Side-chain swaps in a minibinder against FAM136A

The target was the arthropod protein FAM136A. Its site was a long, mostly helical surface mixing hydrophobic and charged side chains, with a loop at one end. The binder had 81 residues and met it with two helices.

Target sequence: MAQQAQRQVQDGVTKLMNDLDSAVLRKMQQKTFQCSANCCADTSSTQEQVASCVENCSNSFRNAQEYIHNELTGLQGRLERCALVCQDNVRIKMTADTTDQQMKQYEGQFEQCVVKCANDTTKLLPDMFKKMKDIIAKGAYHKA

Starting binder: SDDEEREDRLFEIFERNLEELFRENRRKRGGNPGGSDEKRKRNKKFVKRFKKMFKAAIKITRAVGDPFDRYRGNRGVFRRR

Predicted structure:
């Protein structure tokens, strides 16, 4: 059950990344390479000036990747907090008199709770895509 | 790894709470060694099983980041993966 939930999340985020690549990131990468090629074509630049030029070409694509990293880190934190709530639900039910059968029941409840966490997270991904696509296209990474 | 160390720390709080609960029960019963030992072994088995389940659940959180890490490793149209 946990392996299936892990696969569901991985597949969902893989789709998110593929969709972002198609919508915005591939074109940004193309522009980065074109910009870098122009840096190299300038025969009047020193080697250090070309390196700086190429580095500057990558800023837009690098910023987009950092934004994506930050968004996914936030989602990861949300999923982790959900799993901790599932753990805490077991903790509050445990007593000195908890039986083996009850322990088995609580284990099942924990697994179902984690599966729900993963499922709910996957349901957020379409909305995250729409927001992330718009923000990356506009370069508006730090809107409050 | 940093992730595994963090997982262990998160579970240690839960584990400590349960150990305190089980210790309180032993004190109340006046330390009946025979019955207490069997219950203590069952409780330790539960904690060990649950720790394994919890670590598996936390691994799901890493699945959020894995596709981005793979994407970042794949650069350009000519890469092989």
């Amino acid at each position: 059950m946990a392996q299936q939930a892990q696969r569901q999340v991985q597949d969902g985020v893989t789709k998110l990344m593929n969709d972002l690549d198609s919508a915005v990131l591939r074109k940004m990468q193309q522009k980065t390479f074109q910009c870098s090629a122009n840096c190299c074509a300038d025969t009047s630049s020193t080697q250090e000036q070309v390196a700086s030029c190429v580095e500057n070409c990558s800023n837009s694509f690098r910023n987009a990747q950092e934004y994506i990293h930050n968004e996914l880190t936030g989602l990861q934190g949300r999923l982790e907090r959900c799993a901790l709530v599932c753990q805490d639900n077991v903790r509050i039910k445990m007593t000195a008199d908890t039986t083996d059968q009850q322990m088995k029941q609580y284990e099942g409840q924990f697994e179902q709770c984690v599966v729900k966490c993963a499922n709910d997270t996957t349901k957020l991904l379409p909305d995250m895509f729409k927001k992330m696509k718009d923000i990356i296209a506009k370069g508006a990474y730090h809107k409050a | 790894s940093d992730d595994e160390e963090r997982e262990d720390r998160l579970f240690e709080i839960f584990e400590r709470n349960l150990e305190e609960l089980f210790r309180e029960n032993r004190r109340k019963r006046g330390g009946n060694p025979g019955g207490s030992d069997e219950k203590r072994k069952r409780n330790k088995k539960f904690v060990k099983r649950f720790k394994k389940m919890f670590k598996a659940a936390i691994k799901i959180t890493r699945a959020v980041g894995d596709p981005f890490d793979r994407y970042r490793g794949n650069r350009g149209v000519f890469r092989r993966r």

All structures and binding effects here were computed, with a structure prediction model judging each interface, and none was measured. Residues belong to the binder unless marked as the target's.

The first mutant combined L18I, R49H, I60N and P67Y. L18 had touched target M94, R49 had formed a salt bridge with target E107, and I60 and P67 had rested on the target's first helix. The swaps made the binder far less sticky in the model. H49 lost the bridge and N60 only grazed target Q6, both plausible costs. The starting design remained the current lead.

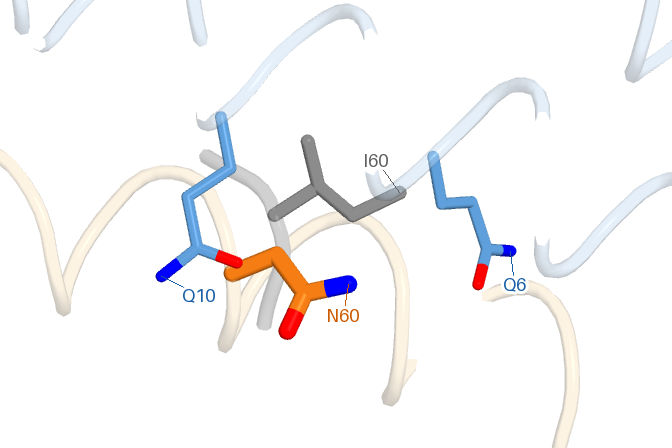
I60N near target Q6 and Q10, with the old binder overlaid on the new pose, the old side chain gray, the new orange and target residues blue. Throughout, dashed lines are the polar contacts of just the one model drawn; the discussion ignores those that don't recur across predictions.

Next came F11R, F14M, R42Q and F50M. F11 had brushed target Q87, both F14 and F50 had lain against target Q87 and V90, and R42 had paired with target D100. Predicted affinity went up, and this became the current lead. M14 hydrogen-bonded to the backbone of target Q87 and reached target F110, as did M50. Flexible methionines may have fitted better than rigid rings, though no swap was isolated.

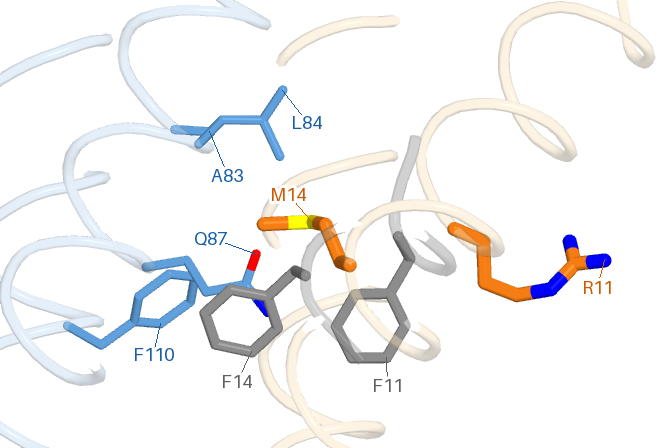
F14M and F11R near target A83, L84, Q87 and F110, with the old binder overlaid on the new pose.

N25L replaced an asparagine that hydrogen-bonded to the backbone of target T95. The result was a better predicted binder, and the swap was kept. L25 lay against target M94 and T95, so hydrophobic contact with the methionine probably outweighed the lost bond.

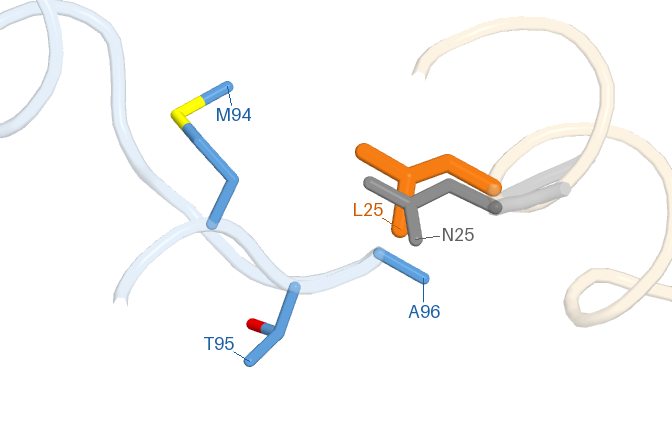
N25L beside target M94, T95 and A96.

N17T, M53F, R62A and P67E followed. N17 had hydrogen-bonded to target Q87, M53 had covered target E107 and F110, R62 had grazed target Q76, and P67 had touched target Q10, V13 and T14. The modelled binder was about as sticky as the current lead, which stayed. T17 lost its hydrogen bond while E67 made one to target T14, so gains and losses may have cancelled.

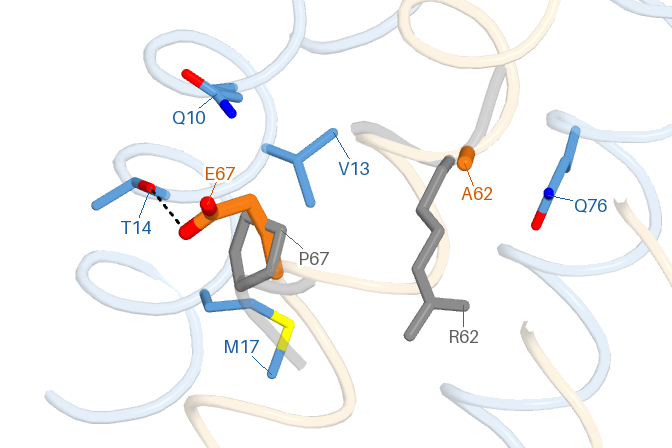
P67E and R62A with target Q10, V13, T14 and Q76.

Another mutant carried L25W, D66N, R70I and Y71F. L25 had sat on the target's loop, D66 and R70 had skimmed target Q10, and Y71 had hydrogen-bonded to target D21. Predicted affinity fell sharply, and the swaps were dropped. F71, lacking a hydroxyl, lost that bond and shifted toward target Q65 and I68. W25 still reached the loop, but its bulk may have been awkward there.

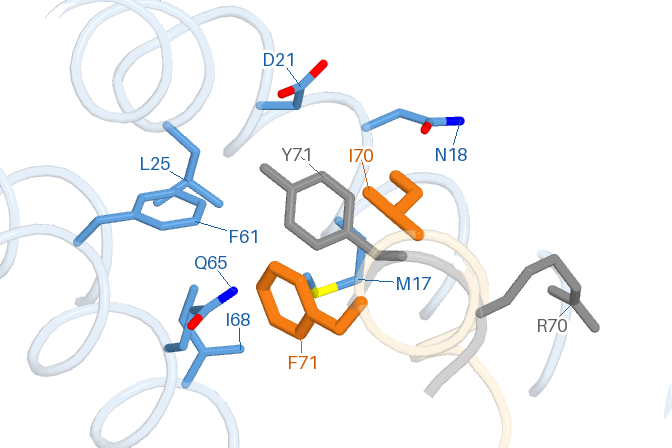
Y71F and R70I with target M17, D21, Q65 and I68.

R6Y, M14Y, F22M and F46L were tried together. R6 had formed a salt bridge with target E80, M14 had touched target Q87 and F110, and both phenylalanines had met target M94. The prediction was a much worse binder, and the current lead held. Y6 offered target E80 only a neutral hydrogen bond, Y14 lost the backbone bond, and L46 missed target E107. Any of these could have contributed.

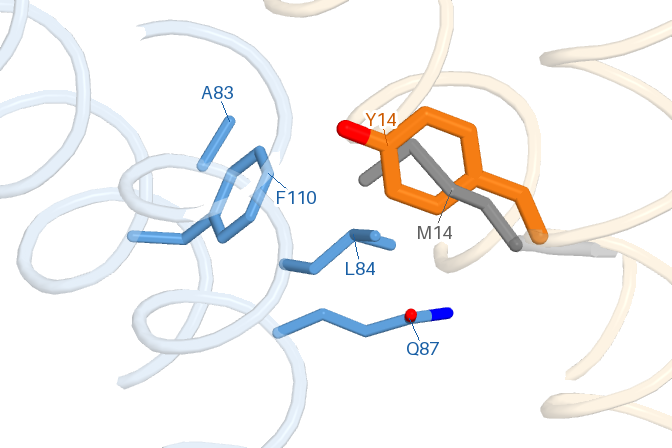
M14Y among target A83, L84, Q87 and F110.

Then came R29E, A56P, K59E and A63G. R29 had touched target A96, A56 and K59 had grazed the target's first helix, and A63 had nestled against target V9 and Q10. These swaps left the modelled binder far less sticky and were discarded. G63 made only faint contact. Proline and glycine both tend to destabilize helices, so the binder's second helix may have suffered.

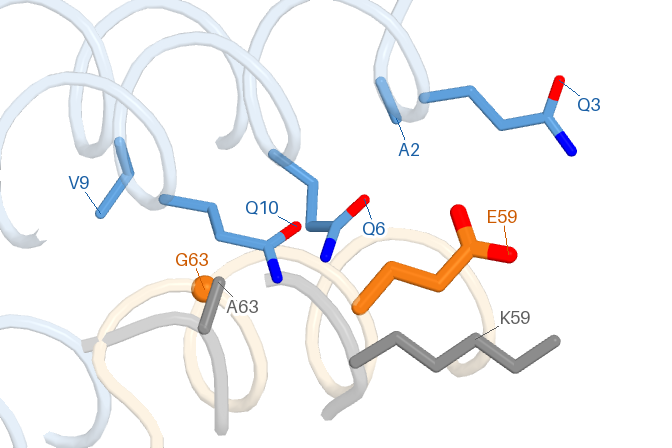
A63G and K59E facing target Q3, Q6, V9 and Q10.

K39H, K59N, A63N and V64H altered that same helix. K39 had hydrogen-bonded to the backbone of target T98, K59 and A63 had faced the target's first helix, and V64 had sat against target L72, L75 and Q76. Predicted affinity dropped steeply, leaving the current lead in place. The model could not place this mutant reliably, so crowding by larger polar residues at 63 and 64 was only a guess.

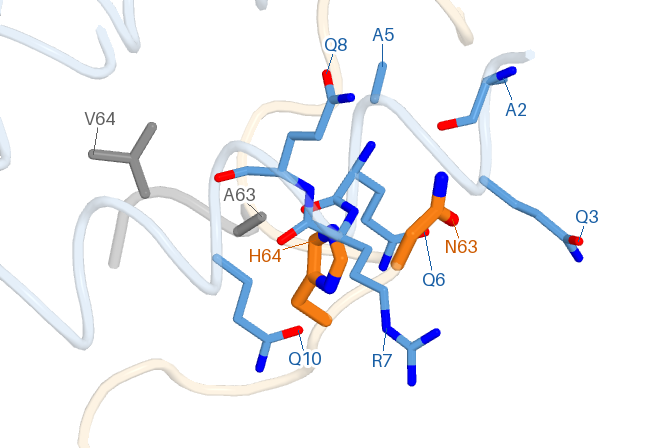
V64H and A63N near target Q6 and Q10, with the mutant overlaid on the earlier design's pose.

The next swaps were L18Q, L25V, F54L and R70L. L18 and R70 had made only glancing contacts, L25 had touched target M94 and T95, and F54 had met target Q87 and F110. They gave a far worse predicted binder and were not kept. V25 no longer reached target M94 and L54 had no stable partner, suggesting that both were too small.

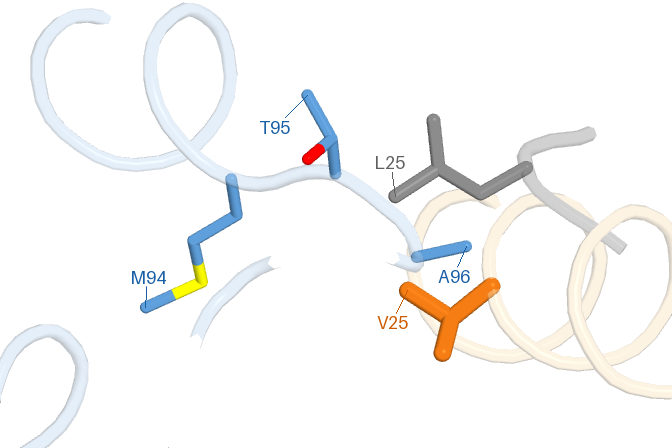
L25V beside target M94, T95 and A96.

V77L changed a loop residue resting on target F33. In the model the binder was no more or less sticky, and valine stayed. Leucine touched the same ring, so its extra carbon apparently added little.

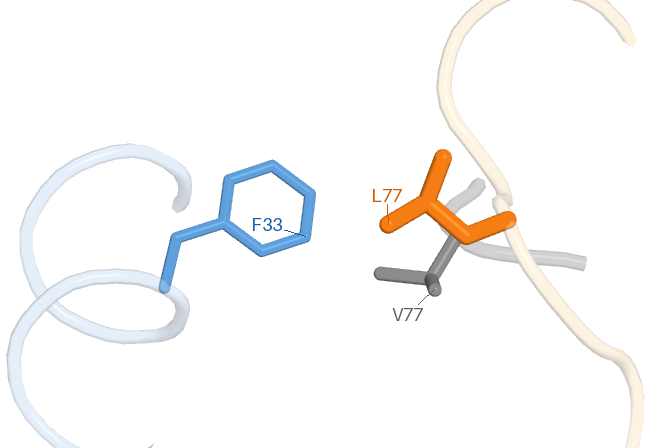
V77L beside target F33.

F46H replaced the ring lying across target M94, M103 and E107. Predicted affinity went down, so phenylalanine was retained. H46 hydrogen-bonded to target D100 and still touched target M103, but lost the other partners. This methionine-rich patch seemed to favor a hydrophobic ring over a polar one.

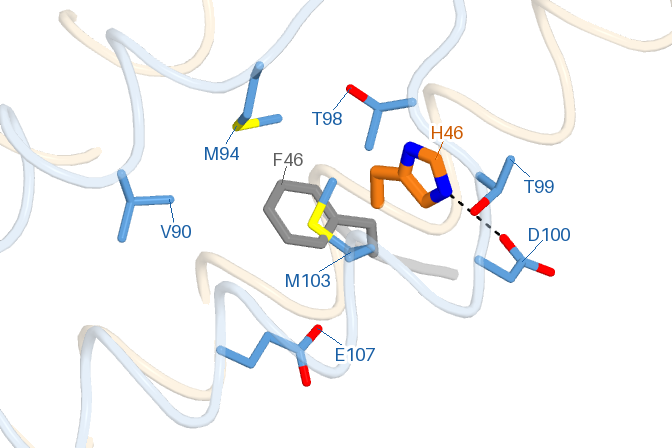
F46H with target M94, D100, M103 and E107.

K45R changed a lysine with no consistent target partner. The prediction was essentially no change in binding, and the current lead stood. R45 only brushed target D100, probably too loosely for its charge to help.

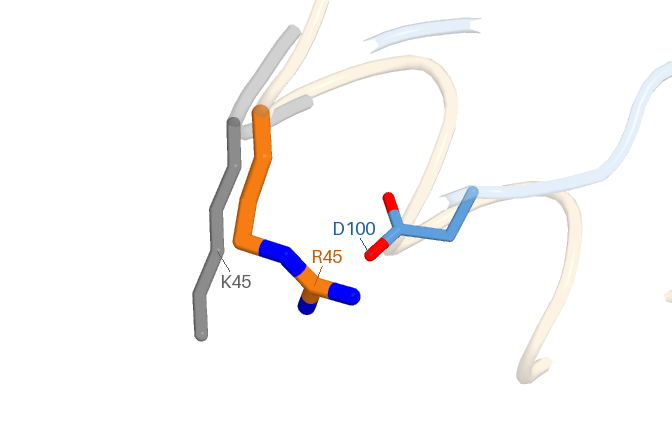
K45R near target D100.

L10F, F22L, T61V and R75Q came together. L10 had touched target E80 and L84, F22 target M94, and T61 target L79 and E80. R75 had paired with target D21 but sat near the like charge of target R26. The modelled binder grew stickier and became the current lead. F10 added target A83, V61 added packing on target Q76, and Q75 hydrogen-bonded to target Q29, while L22 lost contact. Closer packing and relief of repulsion were plausible but unseparated causes.

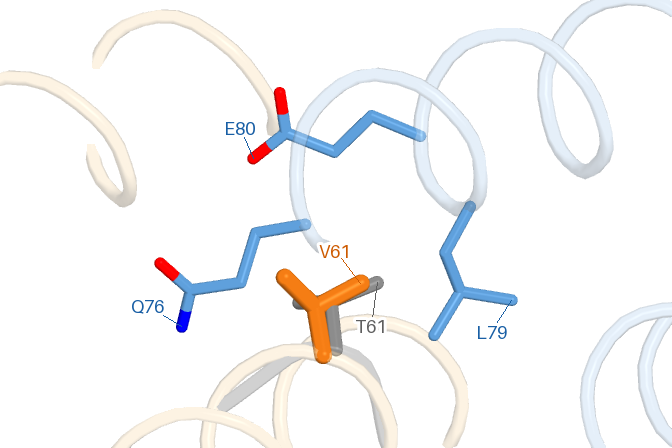
T61V against target Q76, L79 and E80.

F10Q, M14I, R29A and V61M followed. F10 had covered target E80, A83 and L84, M14 had bonded to target Q87, R29 had touched target A96, and V61 had met target Q76, L79 and E80. Predicted affinity fell a long way, and the mutant was set aside. Q10, I14 and A29 only skimmed the target, and R6 lost its salt bridge, suggesting that the binder's first helix had loosened.

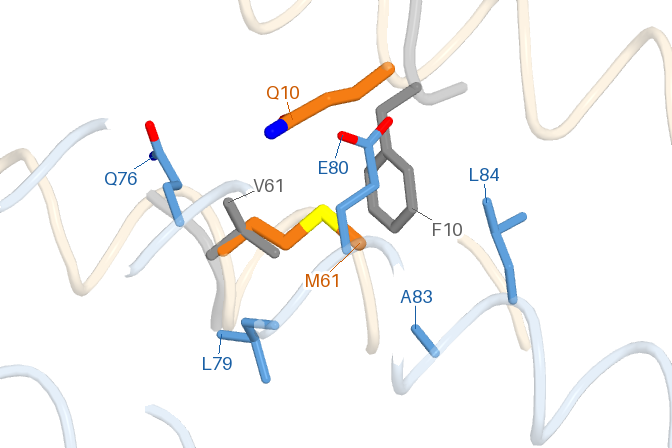
V61M and F10Q with target Q76, L79, E80, A83 and L84.

R6H removed the arginine paired with target E80. It yielded a much worse predicted binder, so arginine stayed. H6 still hydrogen-bonded to target E80, but histidine is shorter and mostly neutral. As with tyrosine earlier, a hydrogen bond seemed a poor substitute for the salt bridge.

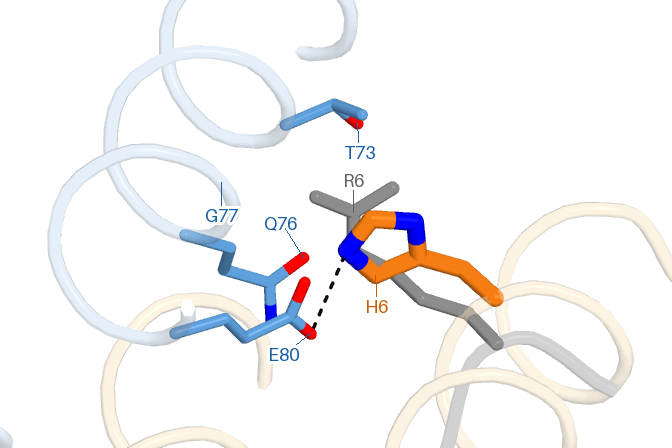
R6H near target Q76 and E80.

Another mutant joined F10Y, I60M, R70H and Y71A. F10 had spanned target E80, A83 and L84, I60 had touched target Q6, R70 had grazed target Q10 and T14, and Y71 had covered target M17, D21 and L25. The swaps made the binder far less sticky in the model and were dropped. M60 reached target L79, V114 and A118, but Y10 lost target A83 and A71 made no lasting contact. Losing the ring at 71 may have outweighed the gains.

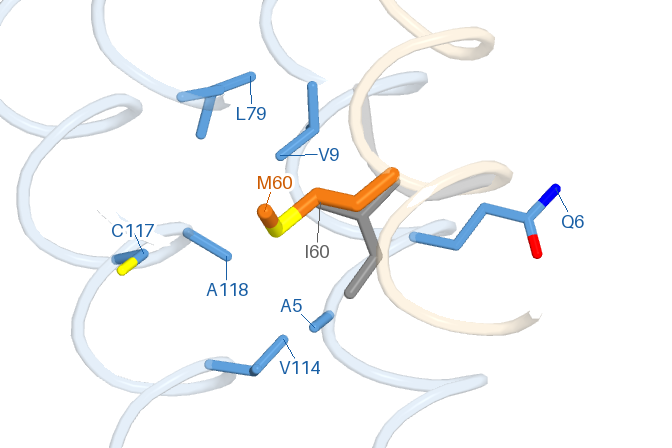
I60M among target A5, L79, V114 and A118.

The best design overall carried F11R, F14M, R42Q and F50M, then N25L, then L10F, F22L, T61V and R75Q. It was predicted to bind far better than the start, with a confidently modelled interface.

Final binder: SDDEEREDRFREIMERNLEELLRELRRKRGGNPGGSDEKRKQNKKFVKRMKKMFKAAIKIVRAVGDPFDRYRGNQGVFRRR

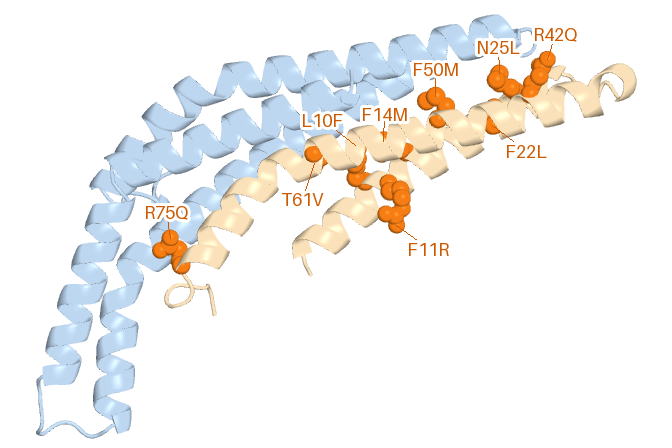
The final complex, with the target pale blue, the binder pale orange and side chains that differ from the start as orange spheres.

The predictions favored hydrophobic contact along the site, supported by specific charge pairs. Single swaps gave the clearest evidence: arginine at 6 for target E80, leucine at 25 for target M94 and T95, and phenylalanine at 46 for target M94 and M103.

Grouped swaps, less certainly, favored F10 on target A83 and L84, M14 by target Q87, M50 and F54 on target F110, R49 opposite target E107, and Q75 by target Q29. They also favored compact nonpolar residues at 61, 63 and 64, and tyrosine at 71 over target M17 and D21. Conservative swaps at 45 and 77 mattered little. The predictions argued against histidine at 6 or 46 and, more tentatively, against shrinking well-packed side chains or putting proline or glycine into the middle of the binder's second helix.